# Reshaping a helical minibinder for a single-stranded DNA-binding protein

A lone tryptophan sits on a strand of the single-stranded DNA-binding protein from Oscillospiraceae, in a surface that mixes aromatic rings, threonines and arginines. This surface is the target for a 63-residue minibinder built from two helices and a connecting loop.

Target sequence: MNSVNIMGRIATDLTLRPVRSSAGVVLNFRVAVDRYAGGGKVTDFIRCTAWGKTAERICTYLTKGNMIAISGSLTTGEYIDRNNIRRFTTDVFVKDFYFTGDKFRRSNEQNSPVYDDLSDFEEV

Starting binder: MTNEELEELMNRYFDAFAEFMERVREEGRSISPDTPEAQEGFAAYYLGWDLYDELEERLARER

Backbone model:
Amino acid sequence: MNSVNIMGRIATDLTLRPVRSSAGVVLNFRVAVDRYAGGGKVTDFIRCTAWGKTAERICTYLTKGNMIAISGSLTTGEYIDRNNIRRFTTDVFVKDFYFTGDKFRRSNEQNSPVYDDLSDFEEV
Amino acid sequence: MTNEELEELMNRYFDAFAEFMERVREEGRSISPDTPEAQEGFAAYYLGWDLYDELEERLARER
């Protein structure tokens, strides 16, 4: 089982970008998640990627600074960057997100989650 | 390279990754993460993020 749940504030501008796959769009963003460590507050900036309808809905209803709750899977990897340096990464592939706060509560009070058409890729 | 050119390169990387994932799904095949195809496909995703970060840094400096 590979499941991660985070809640925090959207830390970057949200820009949908077109892709030629059936998803149609991709959204890359970071979520700022606070925790206490070492006698103070520490903020983790977690890289998140969403596709398709989920990406569109995030951009439709939320913006930088808004609170978001995400359900997804954790992805790790390594690659050689453009400067020929080996890099190690950790990302969240978004499966679903949930509204927090008051901004869109009225129109979505059915408590129905939104599923991403690309969720099958996240389970590979 | 200009900010526009950098953004276009970033978009091409994310597009390449999305197409790689779509090919795997449409062909109905499993792919080992250790194959060159998988390594190249996921490398595009990570390089896209490198360019994303560089673009964000450039835009911050211009303000």

All structures here are computed, and every verdict on binding is a prediction from a modelled interface, not a measurement. Each candidate is made from and compared with the parent sequence, meaning the best design so far.

## D50E

Binder D50, on helix 2, becomes the longer glutamate. The starting design has no reliable placement on the target, so its contacts are unknown. The candidate ranks worse. It is also poorly placed, leaving no structural explanation.

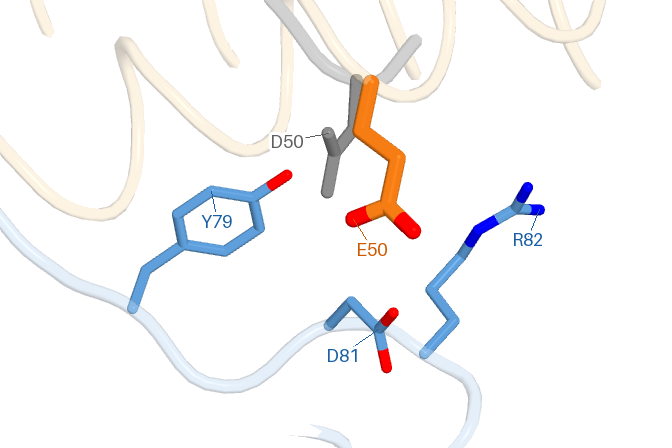
D50E with target Y79, D81 and R82, showing the old side chain in gray, the new one in orange and target residues in blue. Only one of the repeated predictions is pictured each time, with dashes for its possible hydrogen bonds; the text counts only contacts that most of the models share.

## Y52S

Serine replaces binder Y52, a helix 2 residue with no assignable partners. The change is predicted to impair binding. The pose stays uncertain, so the loss of a large aromatic surface is only a possible cause.

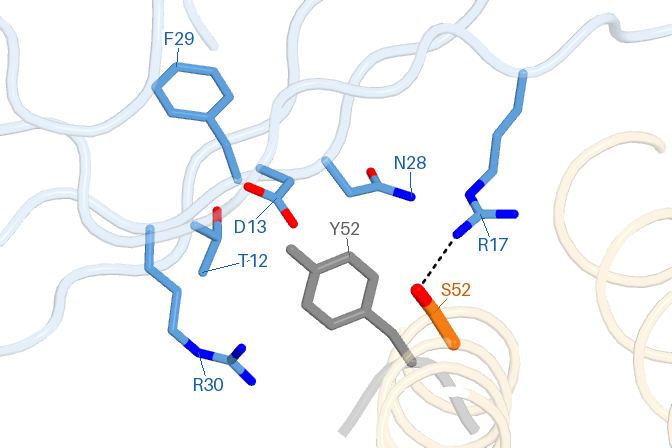
Y52S with target T12, D13, R17, N28, F29 and R30.

## F17Y

On helix 1, binder F17, whose contacts are likewise unknown, gains a hydroxyl. The result is a predicted loss. A polar group may be unwelcome on this ring, but there is no dependable pose to check that against.

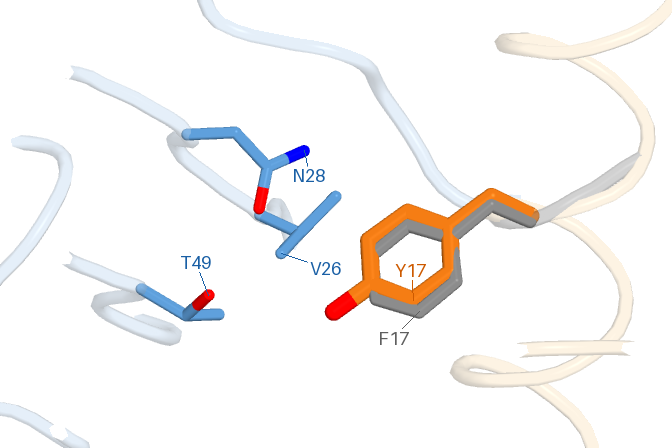
F17Y with target V26, N28 and T49, the old binder overlaid on the new pose.

## D50A

Binder D50, still without known partners, is trimmed to alanine. This ranks worse, and the binder remains unsettled. Since both lengthening and removing the acid carry a cost, the particular reach of aspartate may matter.

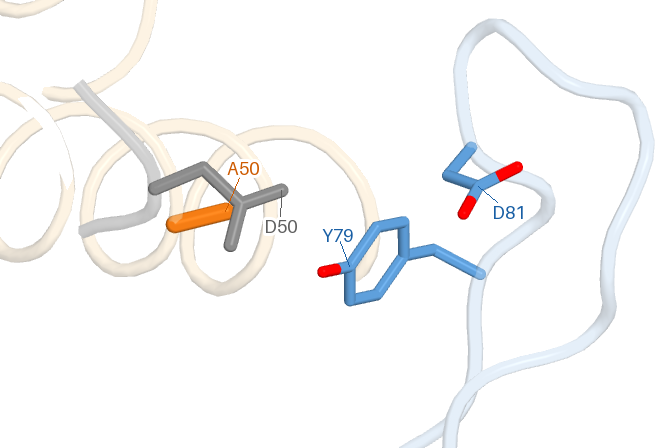
D50A beside target Y79 and D81.

## D15E

Glutamate replaces binder D15 on helix 1 of the still unplaced parent sequence. The ranking is essentially unchanged, and the change is not kept. E15 does take up a defined position against target V19 and R20, forming a salt bridge with the arginine, which suggests that an acid suits this loop.

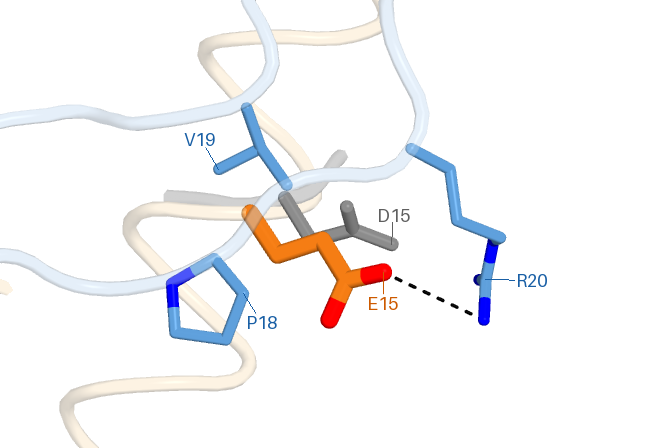
D15E near target P18, V19 and R20.

## A18F and R25F

Binder A18 and R25, both on helix 1 and without established contacts, become phenylalanines. Together they are predicted to impair binding. No trustworthy pose emerges, and the effects of the two rings cannot be separated.

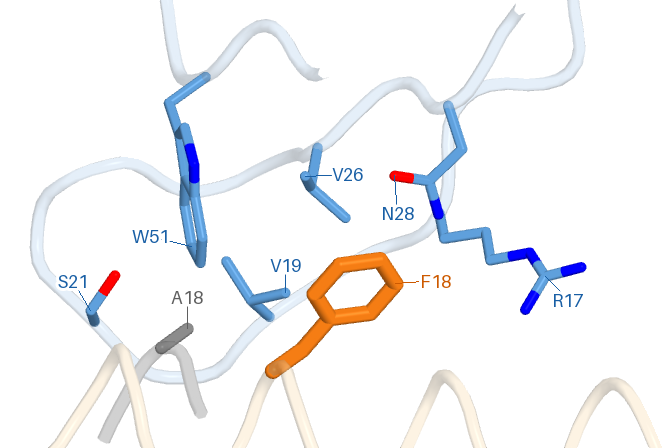
A18F with target R17, V19, S21, V26, N28 and W51.

## I31L

Binder I31, a loop residue with no known partners, becomes its isomer leucine. The modelled interface improves, and this candidate becomes the parent sequence. The binder now has a defined pose, though L31 makes no consistent contact with the target. Moving the side-chain branch away from the backbone may help the loop settle, but the contacts do not explain the gain.

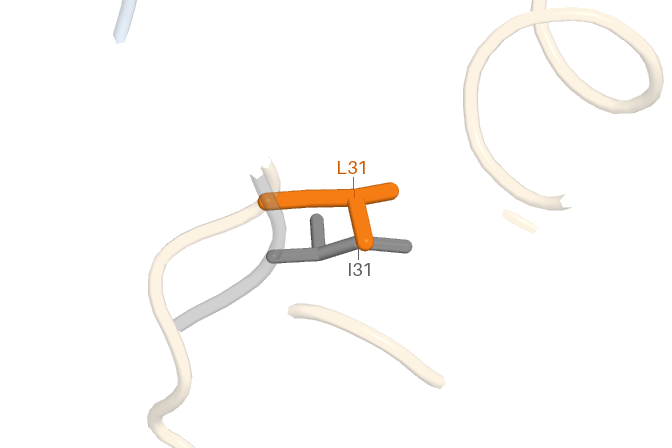
I31L, with no target residue near enough to draw.

## D15Y

Tyrosine replaces binder D15, which now rests against target R20, pairs with its charge and hydrogen-bonds to its backbone. The predicted loss is large. The binder can no longer be placed reliably, probably because a bulky neutral ring cannot reproduce the acid's hold on this loop.

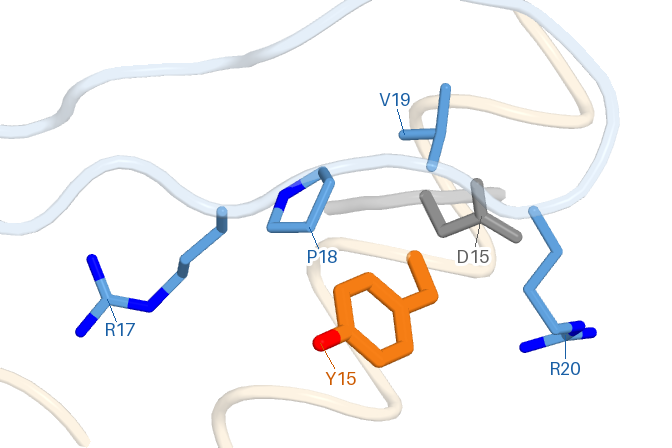
D15Y with target R17, P18, V19 and R20.

## A43L

Binder A43, on helix 2, has no lasting contact with the target and is enlarged to leucine. The candidate ranks far better and is carried forward. L43 packs against target Y79, while binder L47 loses its contact with target D81. Leucine likely spans a gap that alanine cannot, burying nonpolar surface against the tyrosine ring.

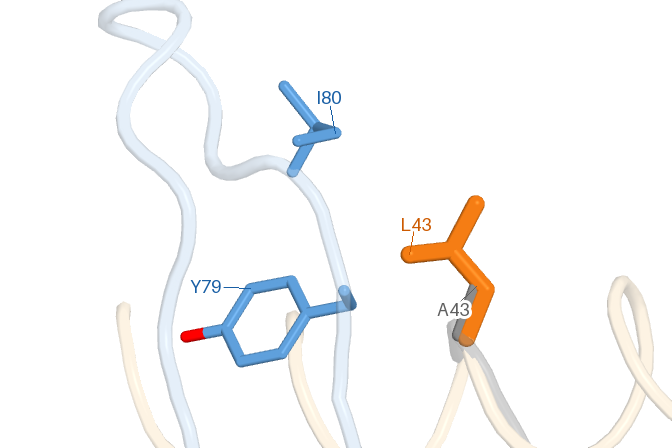
A43L beside target Y79 and I80.

## F42L and Y52Q

Two aromatic residues on helix 2 change, F42 to leucine and Y52 to glutamine. Binder F42 only grazes target T75 and F93, whereas Y52 lies against target N28 and hydrogen-bonds to its backbone and to target T12. The modelled interface deteriorates.

L42 has no stable target partner, and Q52 keeps only the backbone bond. Binder F14 gains packing with target R17 and V26, as does binder A18 with target W51, but binder D15 and E19 stop packing against target V19 and R20, respectively. Losing the tyrosine's contacts is a plausible cause that agrees with Y52S, although neither change is isolated here.

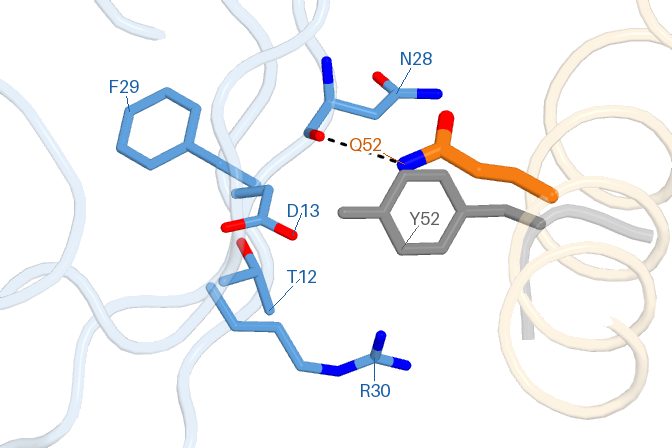
Y52Q with target T12, D13, N28, F29 and R30.

## D15T

Threonine replaces binder D15, which packs against target V19 and R20 and holds R20 through a backbone hydrogen bond and a salt bridge. The change is predicted to impair binding. T15 keeps the packing and the hydrogen bond but gives up the salt bridge, and binder E22 no longer packs against target S22. With glutamate tolerated earlier and both neutral replacements ranking lower, charge appears to be what matters.

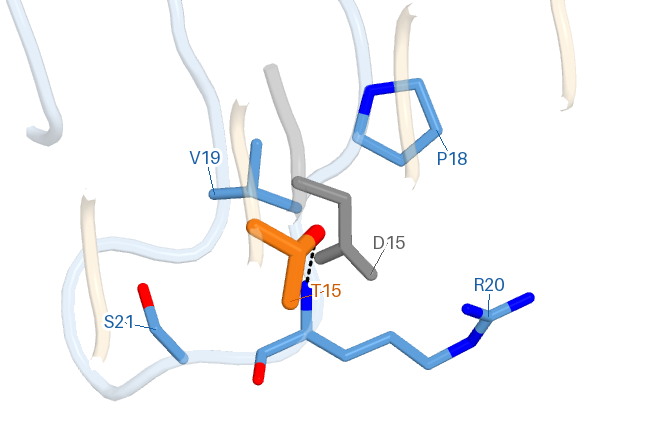
D15T with target P18, V19, R20 and S21.

## F14T and D50L

Binder F14, which lies against target N28 from helix 1, becomes threonine, and binder D50 becomes leucine. D50 packs against and hydrogen-bonds to target Y79, but also sits near the like charge of target D81. This candidate ranks far worse and has no dependable pose. Any relief of repulsion seems outweighed by losing the hydrogen bond, the phenyl ring or both. The earlier D50 variants point the same way, but cannot apportion this loss.

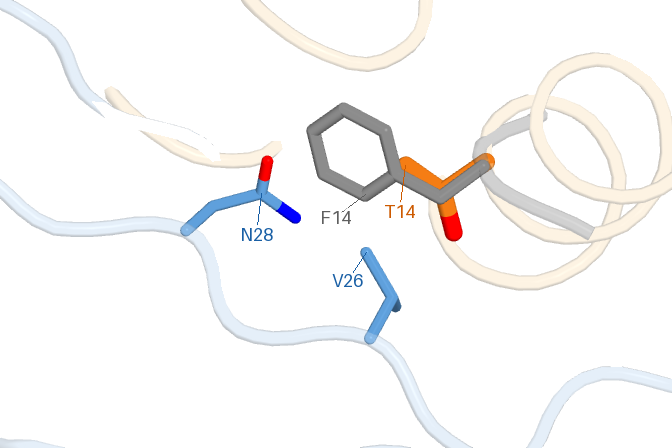
F14T with target V26 and N28, the variant overlaid on the earlier design's pose.

## R25E

Glutamate reverses the charge of binder R25, a helix 1 residue with no persistent target contact. The outcome is a predicted gain, and E25 joins the parent sequence. It has no regular partner on the target either. A more negative binder may suit this arginine-rich site, though no direct contact accounts for the result.

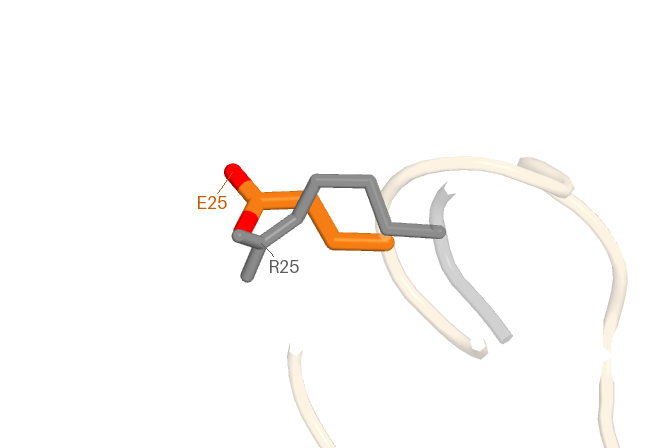
R25E, with no target residue within drawing range.

## E19Y

Binder E19, on helix 1, packs against target R20 and forms a salt bridge with it. With tyrosine in its place, predicted binding holds about level, and the parent sequence stays. Y19 merely brushes target S21, while a salt bridge appears between binder E54 and target R82. The new pairing may offset the lost one.

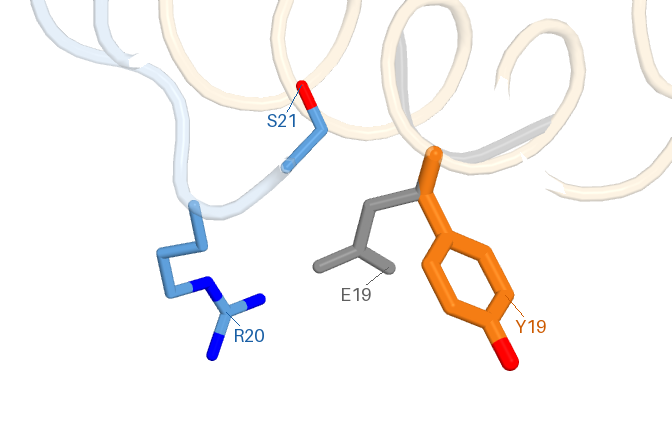
E19Y near target R20 and S21.

## E26R and P33Q

Binder E26 on helix 1 becomes arginine, and P33 in the loop becomes glutamine. Neither original residue consistently touches the target. The modelled interface improves, and both changes are kept.

The new residues also lack stable target contacts, but binder E54 gains a salt bridge with target R82. An indirect adjustment of the loop or helices is possible, with neither change creditable alone. Because this pair makes the binder more positive, net charge cannot by itself explain both this gain and that of R25E.

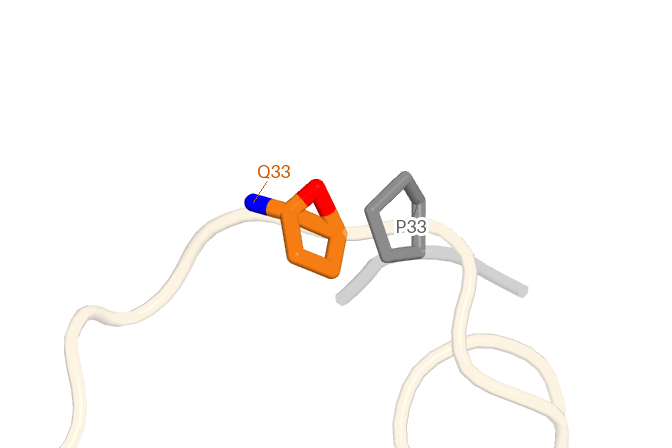
P33Q, with no target residue close enough to show.

## D15T and F42W

Threonine replaces binder D15, and tryptophan replaces binder F42. In the parent sequence, D15 retains its contacts with target V19 and R20, including the salt bridge, and F42 rests on target T75. The pair ranks worse.

T15 again keeps the packing and backbone bond without the salt bridge, while W42 reaches target F93 as well as T75. Binder F14 gains packing with target V26, and binder W49 trades packing against target R30 for a hydrogen bond to target T49. Hydrogen bonds from binder N11 to target R17 and from binder Y52 to target T12 disappear. D15T alone is already a predicted loss, so the effect of W42 remains open.

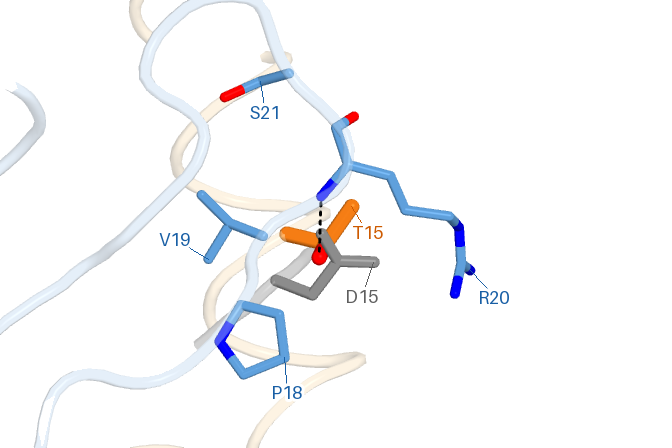
D15T shown with target P18, V19, R20 and S21.

## The resulting design

The best design carries R25E, E26R, I31L, P33Q and A43L. It ranks far better than the start, and its interface is predicted with confidence.

Final binder: MTNEELEELMNRYFDAFAEFMERVEREGRSLSQDTPEAQEGFLAYYLGWDLYDELEERLARER

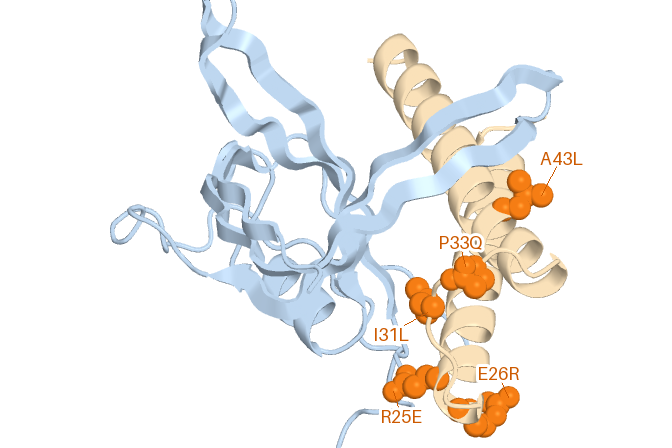
The whole final complex, with the target in pale blue, the binder in pale orange and side chains that differ from the start as orange spheres.

## What this target wants from a binder

The predictions favor nonpolar side chains over the target's aromatic rings. Binder L43, Y46 and L47 gather on target Y79, with leucine at 43 giving the clearest predicted gain. Binder F17 and M21 cover target W51, while binder F17, L31 and Y45 meet target F93. Binder F14, W49 and Y52 pack around target N28. Tyrosines add hydrogen bonds, from binder Y45 to target T49 and D91 and from binder Y52 to target T12 and the N28 backbone.

Around this packing, the models favor acids facing arginines. The best supported is an acid at binder position 15, opposite target R20. Binder E7, D53 and E54 pair with target R17, R30 and R82, respectively, though no candidate changes them. At binder position 50, which hydrogen-bonds to target Y79, aspartate is preferred.

The predictions argue against neutralizing binder D15, replacing D50, shrinking Y52 or adding a hydroxyl to F17. They also favor attention to the binder's loop and the end of helix 1, where changes can improve the modelled interface without directly touching the target.